The target was the HP0268 domain-containing protein from Helicobacter, or possibly one domain of it. The site was a patch of β-strands and adjoining loops, where aromatic and aliphatic side chains lay among acidic ones. The binder was a 125-residue nanobody, and both chains are numbered sequentially here, without an antibody numbering scheme. Every structure and outcome below was computed, and no binding was measured at the bench.

Target sequence: MELKLATMDIGQTPKKITLDGLYEQISSTNKDSIFYYFDRENSHKELQKAKTFLESKGKKVYIDEVHYGLDPKDFIYEFHIVSKID

Starting nanobody: QVQLVESGGGSVQAGGSLRLSCVASGDTSNIELLGWFRQAPGKEREGVAALFVPIGATYYADSVKGRFTVSLDNAKNTVYLQMNSLKPEDTALYYCAARVYIRGDPESRYKFHYWGQGTQVTVSA

A model of the two together, with the target as the first chain:
Amino acid sequence: MELKLATMDIGQTPKKITLDGLYEQISSTNKDSIFYYFDRENSHKELQKAKTFLESKGKKVYIDEVHYGLDPKDFIYEFHIVSKID
Amino acid sequence: QVQLVESGGGSVQAGGSLRLSCVASGDTSNIELLGWFRQAPGKEREGVAALFVPIGATYYADSVKGRFTVSLDNAKNTVYLQMNSLKPEDTALYYCAARVYIRGDPESRYKFHYWGQGTQVTVSA
Repeated sequence: MELKLATMDIGQTPKKITLDGLYEQISSTNKDSIFYYFDRENSHKELQKAKTFLESKGKKVYIDEVHYGLDPKDFIYEFHIVSKID
Repeated sequence: QVQLVESGGGSVQAGGSLRLSCVASGDTSNIELLGWFRQAPGKEREGVAALFVPIGATYYADSVKGRFTVSLDNAKNTVYLQMNSLKPEDTALYYCAARVYIRGDPESRYKFHYWGQGTQVTVSA
């Protein structure tokens, strides 16, 4: 399963990342708290699967929408990913 | 506690270019979104462009896509609006605005907390 990363420019085709790839990137940072941003076209079902996957790996995931104030359709998803204490 | 000062407005002929600047000062570390708005006489203020600071993502109103570019110089705390291929309908007072991140206040993510005084752009036929 792949997720679409938030684009830096309007009209760009989103880059994609697999769930395993996302976890590898998160694991490599050695941070307790990290943020990822995803395109608005990811489905709620896909986002929930990603949350469940990361939580199965010992993370806690909070999902929010970031609106940039021009048009209600103009937002991205924010994943706040926190490492659980073992 | 954030001050925003716009500059770079002026008069140009249609097809011309201008670059607006907005210098942010004060407690700028928590700014998450920088935006440009405009208001023409007798019209409501409208959003033109925005830049989401954490990832540098940019967003544009449909009327300016491909003609305007927003960018940020972190070293100078300055956001720019490069306006190319200007049209008479771009004539307006242009405002810089900032949204700060406020932990525990979800409604703060739906507004801009700080506004500049505006800089006039006039495009003649």

In the starting model, the binder's CDR2 lay across the hydrophobic part of the site. Its Phe52 met target Tyr37, Val66 and Ile76, and its Tyr59 met Ile10 and Tyr68. Leu33 of CDR1 also touched target Tyr68. From CDR3, Arg99 hydrogen-bonded to the backbone of target His67, and Arg109 formed salt bridges with Asp64 and Glu78.

The first mutant, F52I/Y59L, ranked far lower than the start. Both swaps put a smaller aliphatic group in place of a CDR2 ring that had rested on the target, and the complex could no longer be modelled reliably. Lost aromatic surface was a plausible cause, though the two swaps could not be separated.

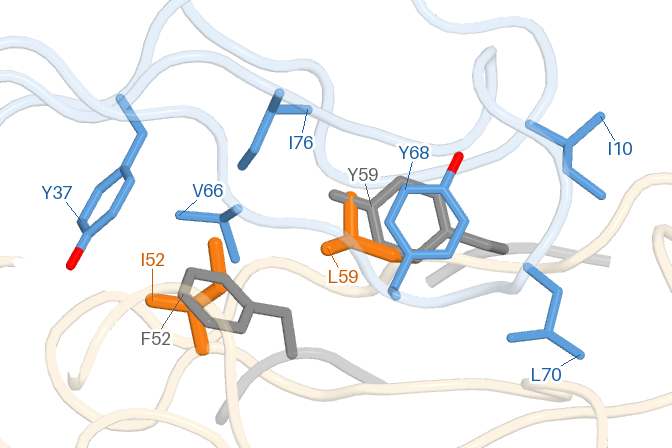
F52I/Y59L near target Tyr37, Val66, Tyr68 and Ile76, with old side chains in gray, new ones in orange and target residues in blue. In every panel, a dashed line is a polar contact in that particular model; the text goes by what most predictions agree on, which may be fewer bonds.

L33M ranked higher and became the working design. Methionine lay against target Tyr68 as leucine had, while binder Tyr59 gained contact and a hydrogen bond with target Asp74. The unbranched, flexible side chain may have fitted the ring more comfortably, letting CDR2 settle.

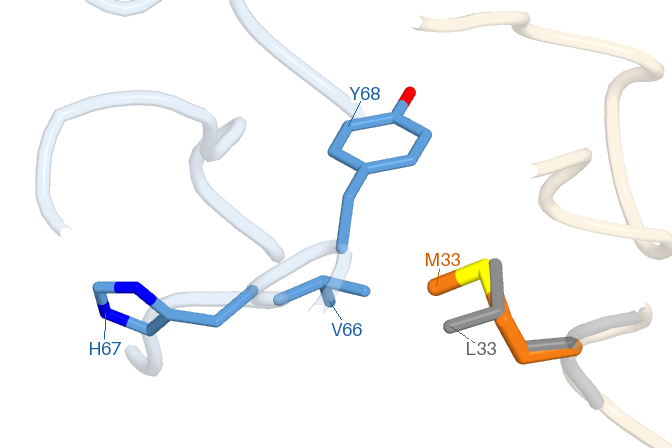
L33M beside target Val66, His67 and Tyr68.

P54D/A57L/Y59H ranked far lower, and no dependable complex emerged. Binder Pro54 had only grazed target Tyr37, and Ala57 had brushed Thr7, Met8 and Tyr68, whereas Tyr59 had engaged Tyr68, Leu70 and Asp74. Added charge, added bulk or the smaller ring could each have upset CDR2.

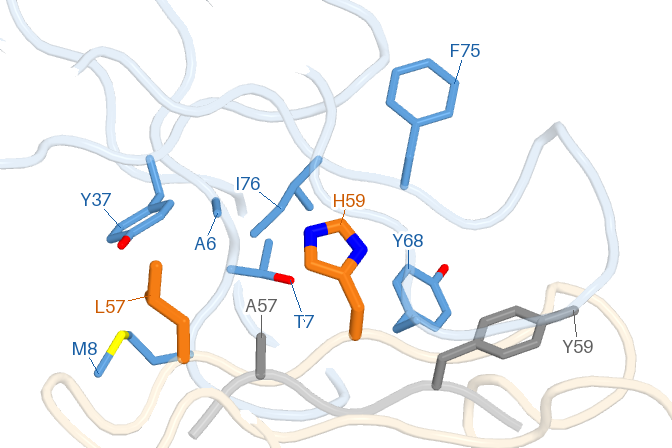
A57L and Y59H near target Thr7, Met8 and Tyr68.

With T58W, the design ranked lower. Binder Thr58 had hydrogen-bonded to the backbone of target Met8, and tryptophan still did so through its own backbone. However, binder Phe52 lost target Tyr68, and Tyr59 traded Asp74 for Ile76, suggesting that the bulky indole displaced its neighbours.

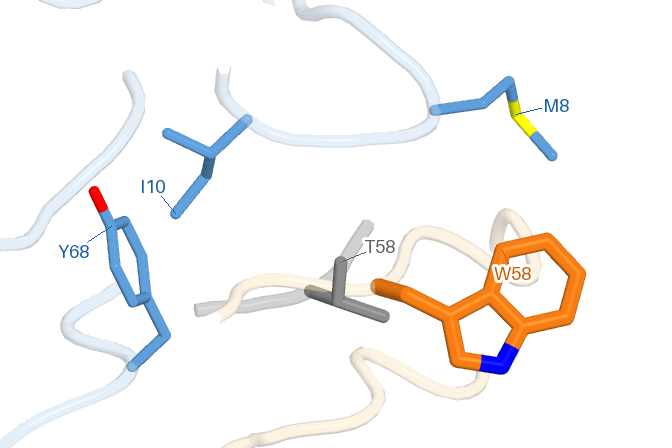
T58W near target Met8, Ile10 and Tyr68.

M33W ranked far lower. Methionine had sat against target Tyr68, but with tryptophan the nanobody could not be placed with confidence. A space that accepted leucine and methionine was probably too tight for a rigid double ring.

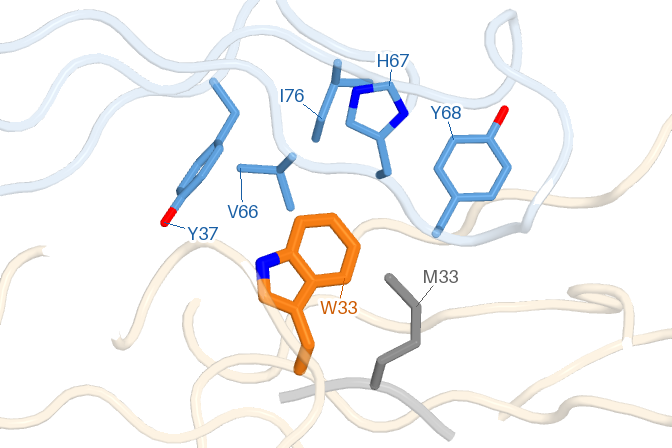
M33W among target Val66, His67 and Tyr68.

The Y59W/R109N mutant ranked lower. Binder Trp59 retained the tyrosine's contacts, including the hydrogen bond to target Asp74, and added Gly69. Asn109 lay along target Glu65 and Val66 and made a backbone hydrogen bond with His67, but the salt bridges to Asp64 and Glu78 were gone. Binder Glu32 also came close to target Glu78, and Thr58 lost its bond to the Met8 backbone. Poorer charge pairing may have outweighed the new contacts.

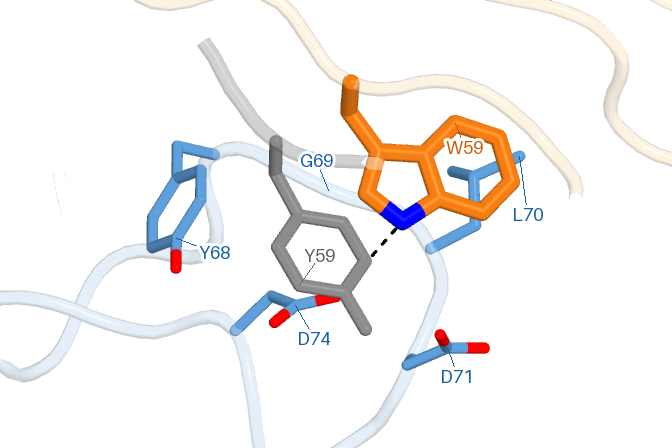
Y59W beside target Tyr68, Gly69, Leu70 and Asp74.

V53I/Y59R/S108A ranked higher, and all three swaps were carried forward. Binder positions 53 and 108 had no persistent contact with the target before or after. Arg59 gave up the tyrosine's contact with target Leu70 but lay along Ile10 and Tyr68, hydrogen-bonded to the Met8 backbone and formed a salt bridge with Asp74. Binder Ala57 also closed onto Tyr68, although Thr58 lost a bond to Met8 and Glu32 approached target Glu78. Arginine's long stem and charged tip suited this mixed surface, making it the likeliest contributor, though it was not tested alone.

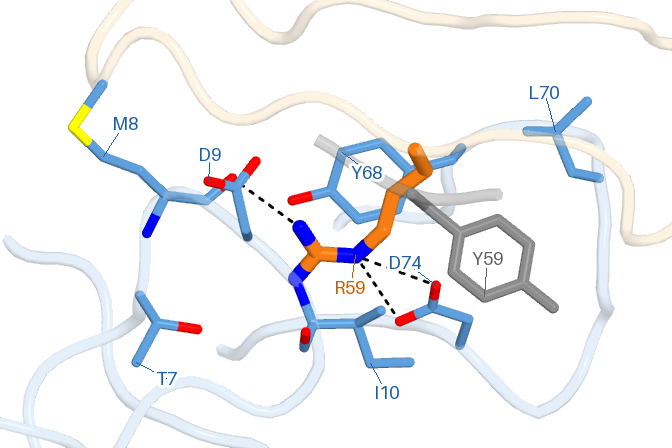
Y59R among target Met8, Ile10, Tyr68 and Asp74.

M33T/R59Y ranked far lower and yielded no trustworthy model of the complex. It removed the arginine that had paired with target Asp74 and put a short, polar residue where methionine had met Tyr68. Tyr59 had been tolerated earlier, which cast some suspicion on the threonine without isolating it.

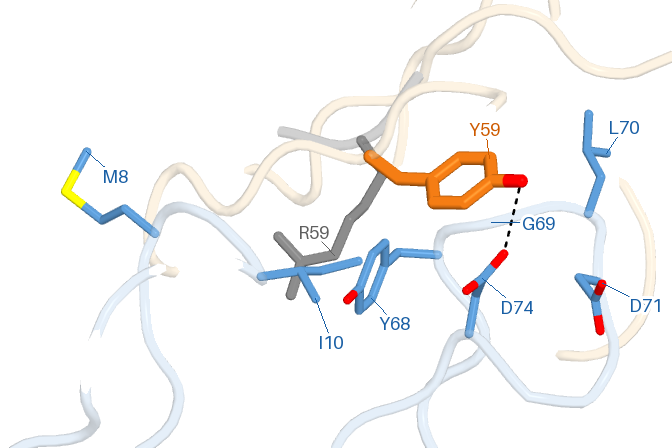
R59Y near target Met8, Ile10, Tyr68 and Asp74.

S29F left the ranking about where it was. Neither serine nor phenylalanine at this CDR1 position held a contact with the target, so the working design kept its serine.

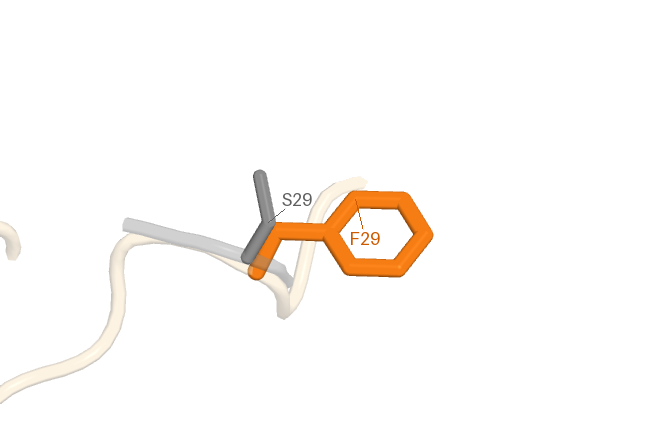
S29F, with no target residue close enough to draw.

Y101S also ranked about level and was not kept. The CDR3 tyrosine had leaned on target Phe35, and serine lost that contact, while binder Glu32 no longer sat close to target Glu78. Either the ring contact was worth little or the eased repulsion offset its loss.

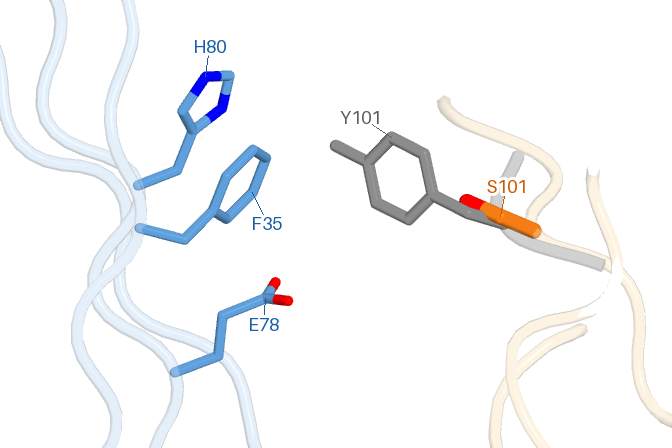
Y101S near target Phe35, Glu78 and His80.

R59S/R109K/Y110L ranked far lower. Binder Ser59 touched target Gly69 and bonded to the Leu70 backbone, replacing arginine's reach to Met8, Ile10, Tyr68 and Asp74. Lys109 only skimmed target Asp64, Glu65 and His67 and made no salt bridge, while Leu110 stayed against His67 as tyrosine had. Binder Thr58 lost its bonds to target Met8 and Asp9. Both charged anchors had gone, which probably accounted for much of the fall.

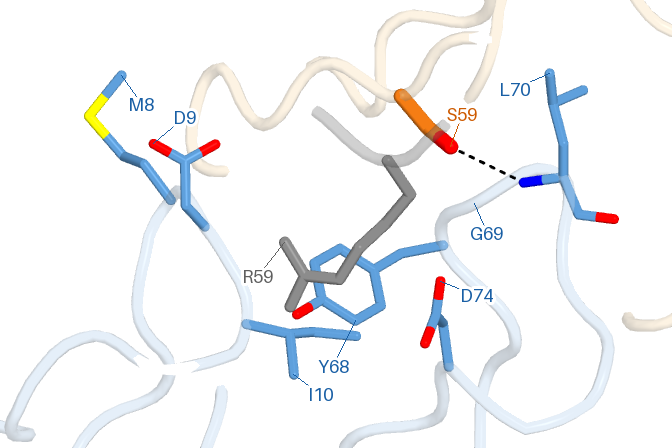
R59S near target Met8, Tyr68, Gly69, Leu70 and Asp74.

For P54L/R59L/R99T the ranking was again far lower, with the nanobody's position left uncertain. Binder Pro54 had rested on target Tyr37, Arg59 had paired with Asp74, and Arg99 had bonded to the His67 backbone. Leucine cannot form a salt bridge and threonine lacks arginine's reach, but no single swap could be blamed.

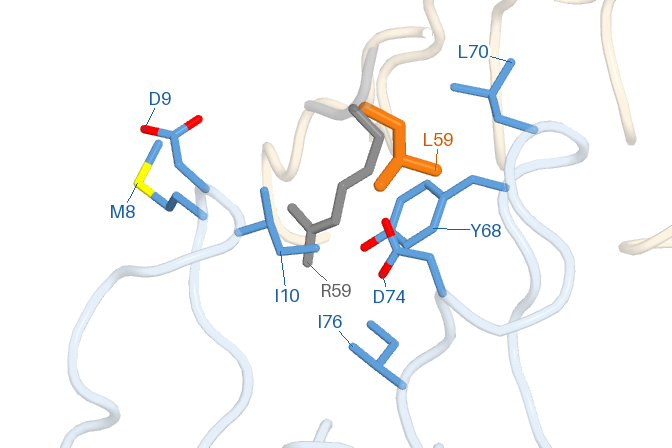
R59L laid onto the earlier design's pose, near target Ile10, Tyr68 and Asp74.

G56P/R59Q ranked far lower too. Proline pressed against target Met8, which the binder's glycine had scarcely reached. Gln59 kept contact with target Ile10 and Tyr68 and added Leu70, but it offered Asp74 only a neutral hydrogen bond and lost the bond to Met8. Binder Ala57 also left Tyr68. The missing charge or a proline-stiffened CDR2 turn could have been responsible.

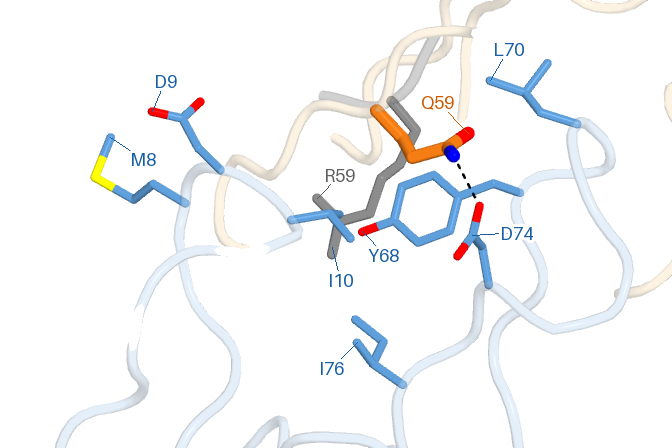
R59Q near target Ile10, Tyr68, Leu70 and Asp74.

F52I/Y110F ranked far lower. Binder Phe52 had spanned target Tyr37, Val66, Tyr68 and Ile76, and isoleucine reached only Tyr68 and Ile76. Phe110 preserved the tyrosine's contact with target His67, so the poorly filled hydrophobic patch looked the likelier cause.

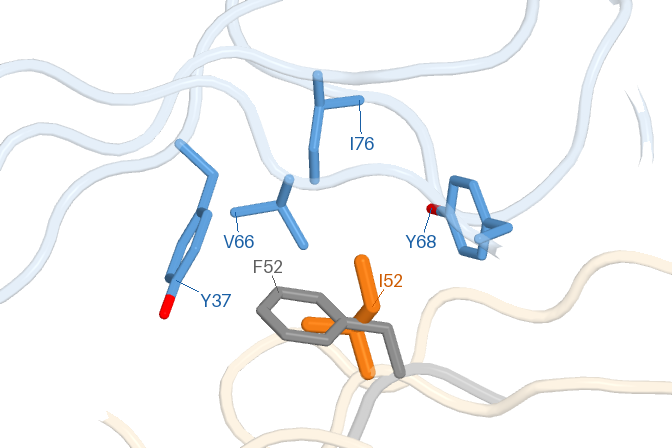
F52I among target Tyr37, Val66, Tyr68 and Ile76.

The R59E/R109Y pair ranked far lower. Binder Glu59 still lay along target Ile10 and Tyr68 but brought a negative charge up to Asp74. Tyr109 spread over target Asp64, Glu65, Val66 and Glu78, hydrogen-bonding to Glu78 and the His67 backbone. That broad contact apparently could not make up for the lost salt bridges and the new repulsion.

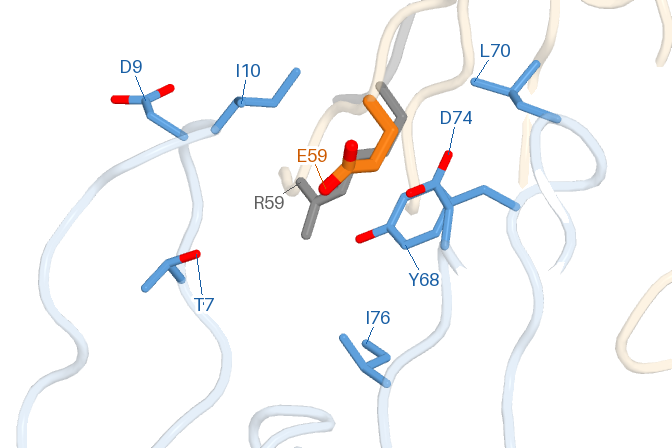
R59E near target Ile10, Tyr68 and Asp74.

I55L/R59K/Y110L ranked lower. Binder Leu55 kept target Tyr37 and added Tyr68, and Leu110 remained on His67. Lys59 still bonded to the target's Met8 backbone and touched Tyr68, but it met Gly69 instead of Ile10 and Asp74, and binder Thr58 lost its bonds to Met8 and Asp9. Positive charge alone seemed insufficient, perhaps because arginine's broad guanidinium can engage a backbone and a carboxylate at once.

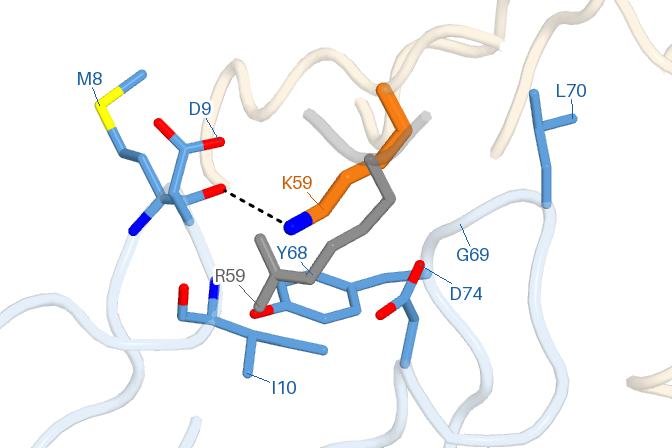
R59K near target Met8, Tyr68, Gly69 and Asp74.

Y110F on its own ranked about the same as the working design and was not adopted. Either ring lay against target His67, so the hydroxyl appeared dispensable. This pointed to F52I as the damaging swap in F52I/Y110F.

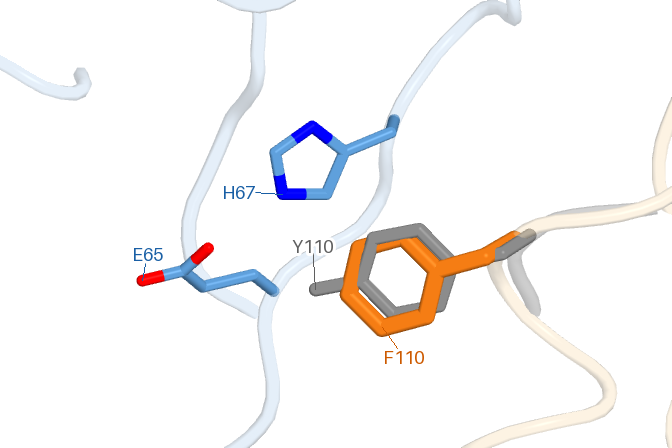
Y110F beside target Glu65 and His67.

F52L/R59Y/R109K ranked far lower. Of phenylalanine's partners, binder Leu52 retained only target Tyr37. Tyr59 kept only Tyr68, and Lys109 touched Glu65 instead of pairing with Asp64 and Glu78. Binder Tyr101 gained a hydrogen bond to target His80, evidently little compensation for thinner hydrophobic contact and lost salt bridges.

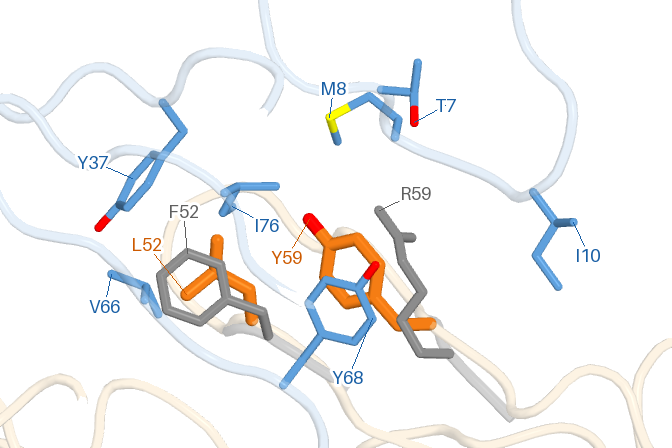
F52L and R59Y near target Met8, Tyr37, Val66 and Tyr68.

Y110E/K111E ranked higher and became the working design. Binder position 110 lost its contact with target His67, and position 111 had no lasting contact before or after. The contacts did not explain the gain, and neither swap could be credited separately.

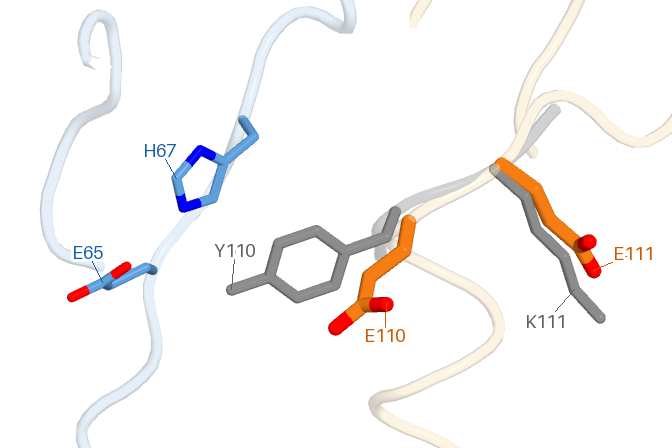
Y110E/K111E near target Glu65 and His67.

That mutant was the best overall, carrying L33M/V53I/Y59R/S108A/Y110E/K111E. It ranked far higher than the start, and its interface was predicted with confidence.

Final nanobody: QVQLVESGGGSVQAGGSLRLSCVASGDTSNIEMLGWFRQAPGKEREGVAALFIPIGATRYADSVKGRFTVSLDNAKNTVYLQMNSLKPEDTALYYCAARVYIRGDPEAREEFHYWGQGTQVTVSA

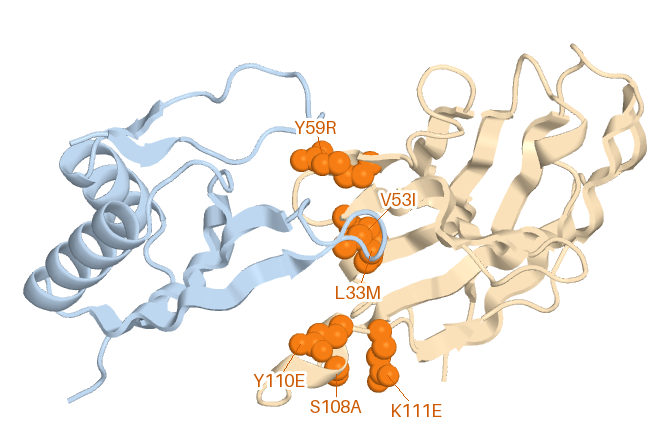
The whole final complex, with the target in pale blue, the binder in pale orange and side chains that differ from the start as orange spheres.

The predictions favored a binder that covered the target's hydrophobic patch and set an arginine against the acids on either side. In the centre, that meant phenylalanine at binder position 52, across target Tyr37, Val66, Tyr68 and Ile76, and a flexible methionine at 33 against Tyr68. Binder Pro54, Ile55 and Ala57 lined the patch, and Thr58 hydrogen-bonded to target Met8 and Asp9. Arginine was preferred at binder 59, for target Asp74 and the Met8 backbone, and at 109, for Asp64 and Glu78, although swaps at those positions always came with others. Binder Arg99 held the target's His67 backbone.

The models argued against tryptophan at binder 33 or 58, smaller aliphatic residues at 52, and replacing either salt-bridging arginine, even with lysine. Positions 29 and 101 tolerated the swaps tried, and 110 did not need a ring. Glutamates at 110 and 111 were favored as a pair, for reasons the modelled contacts did not reveal.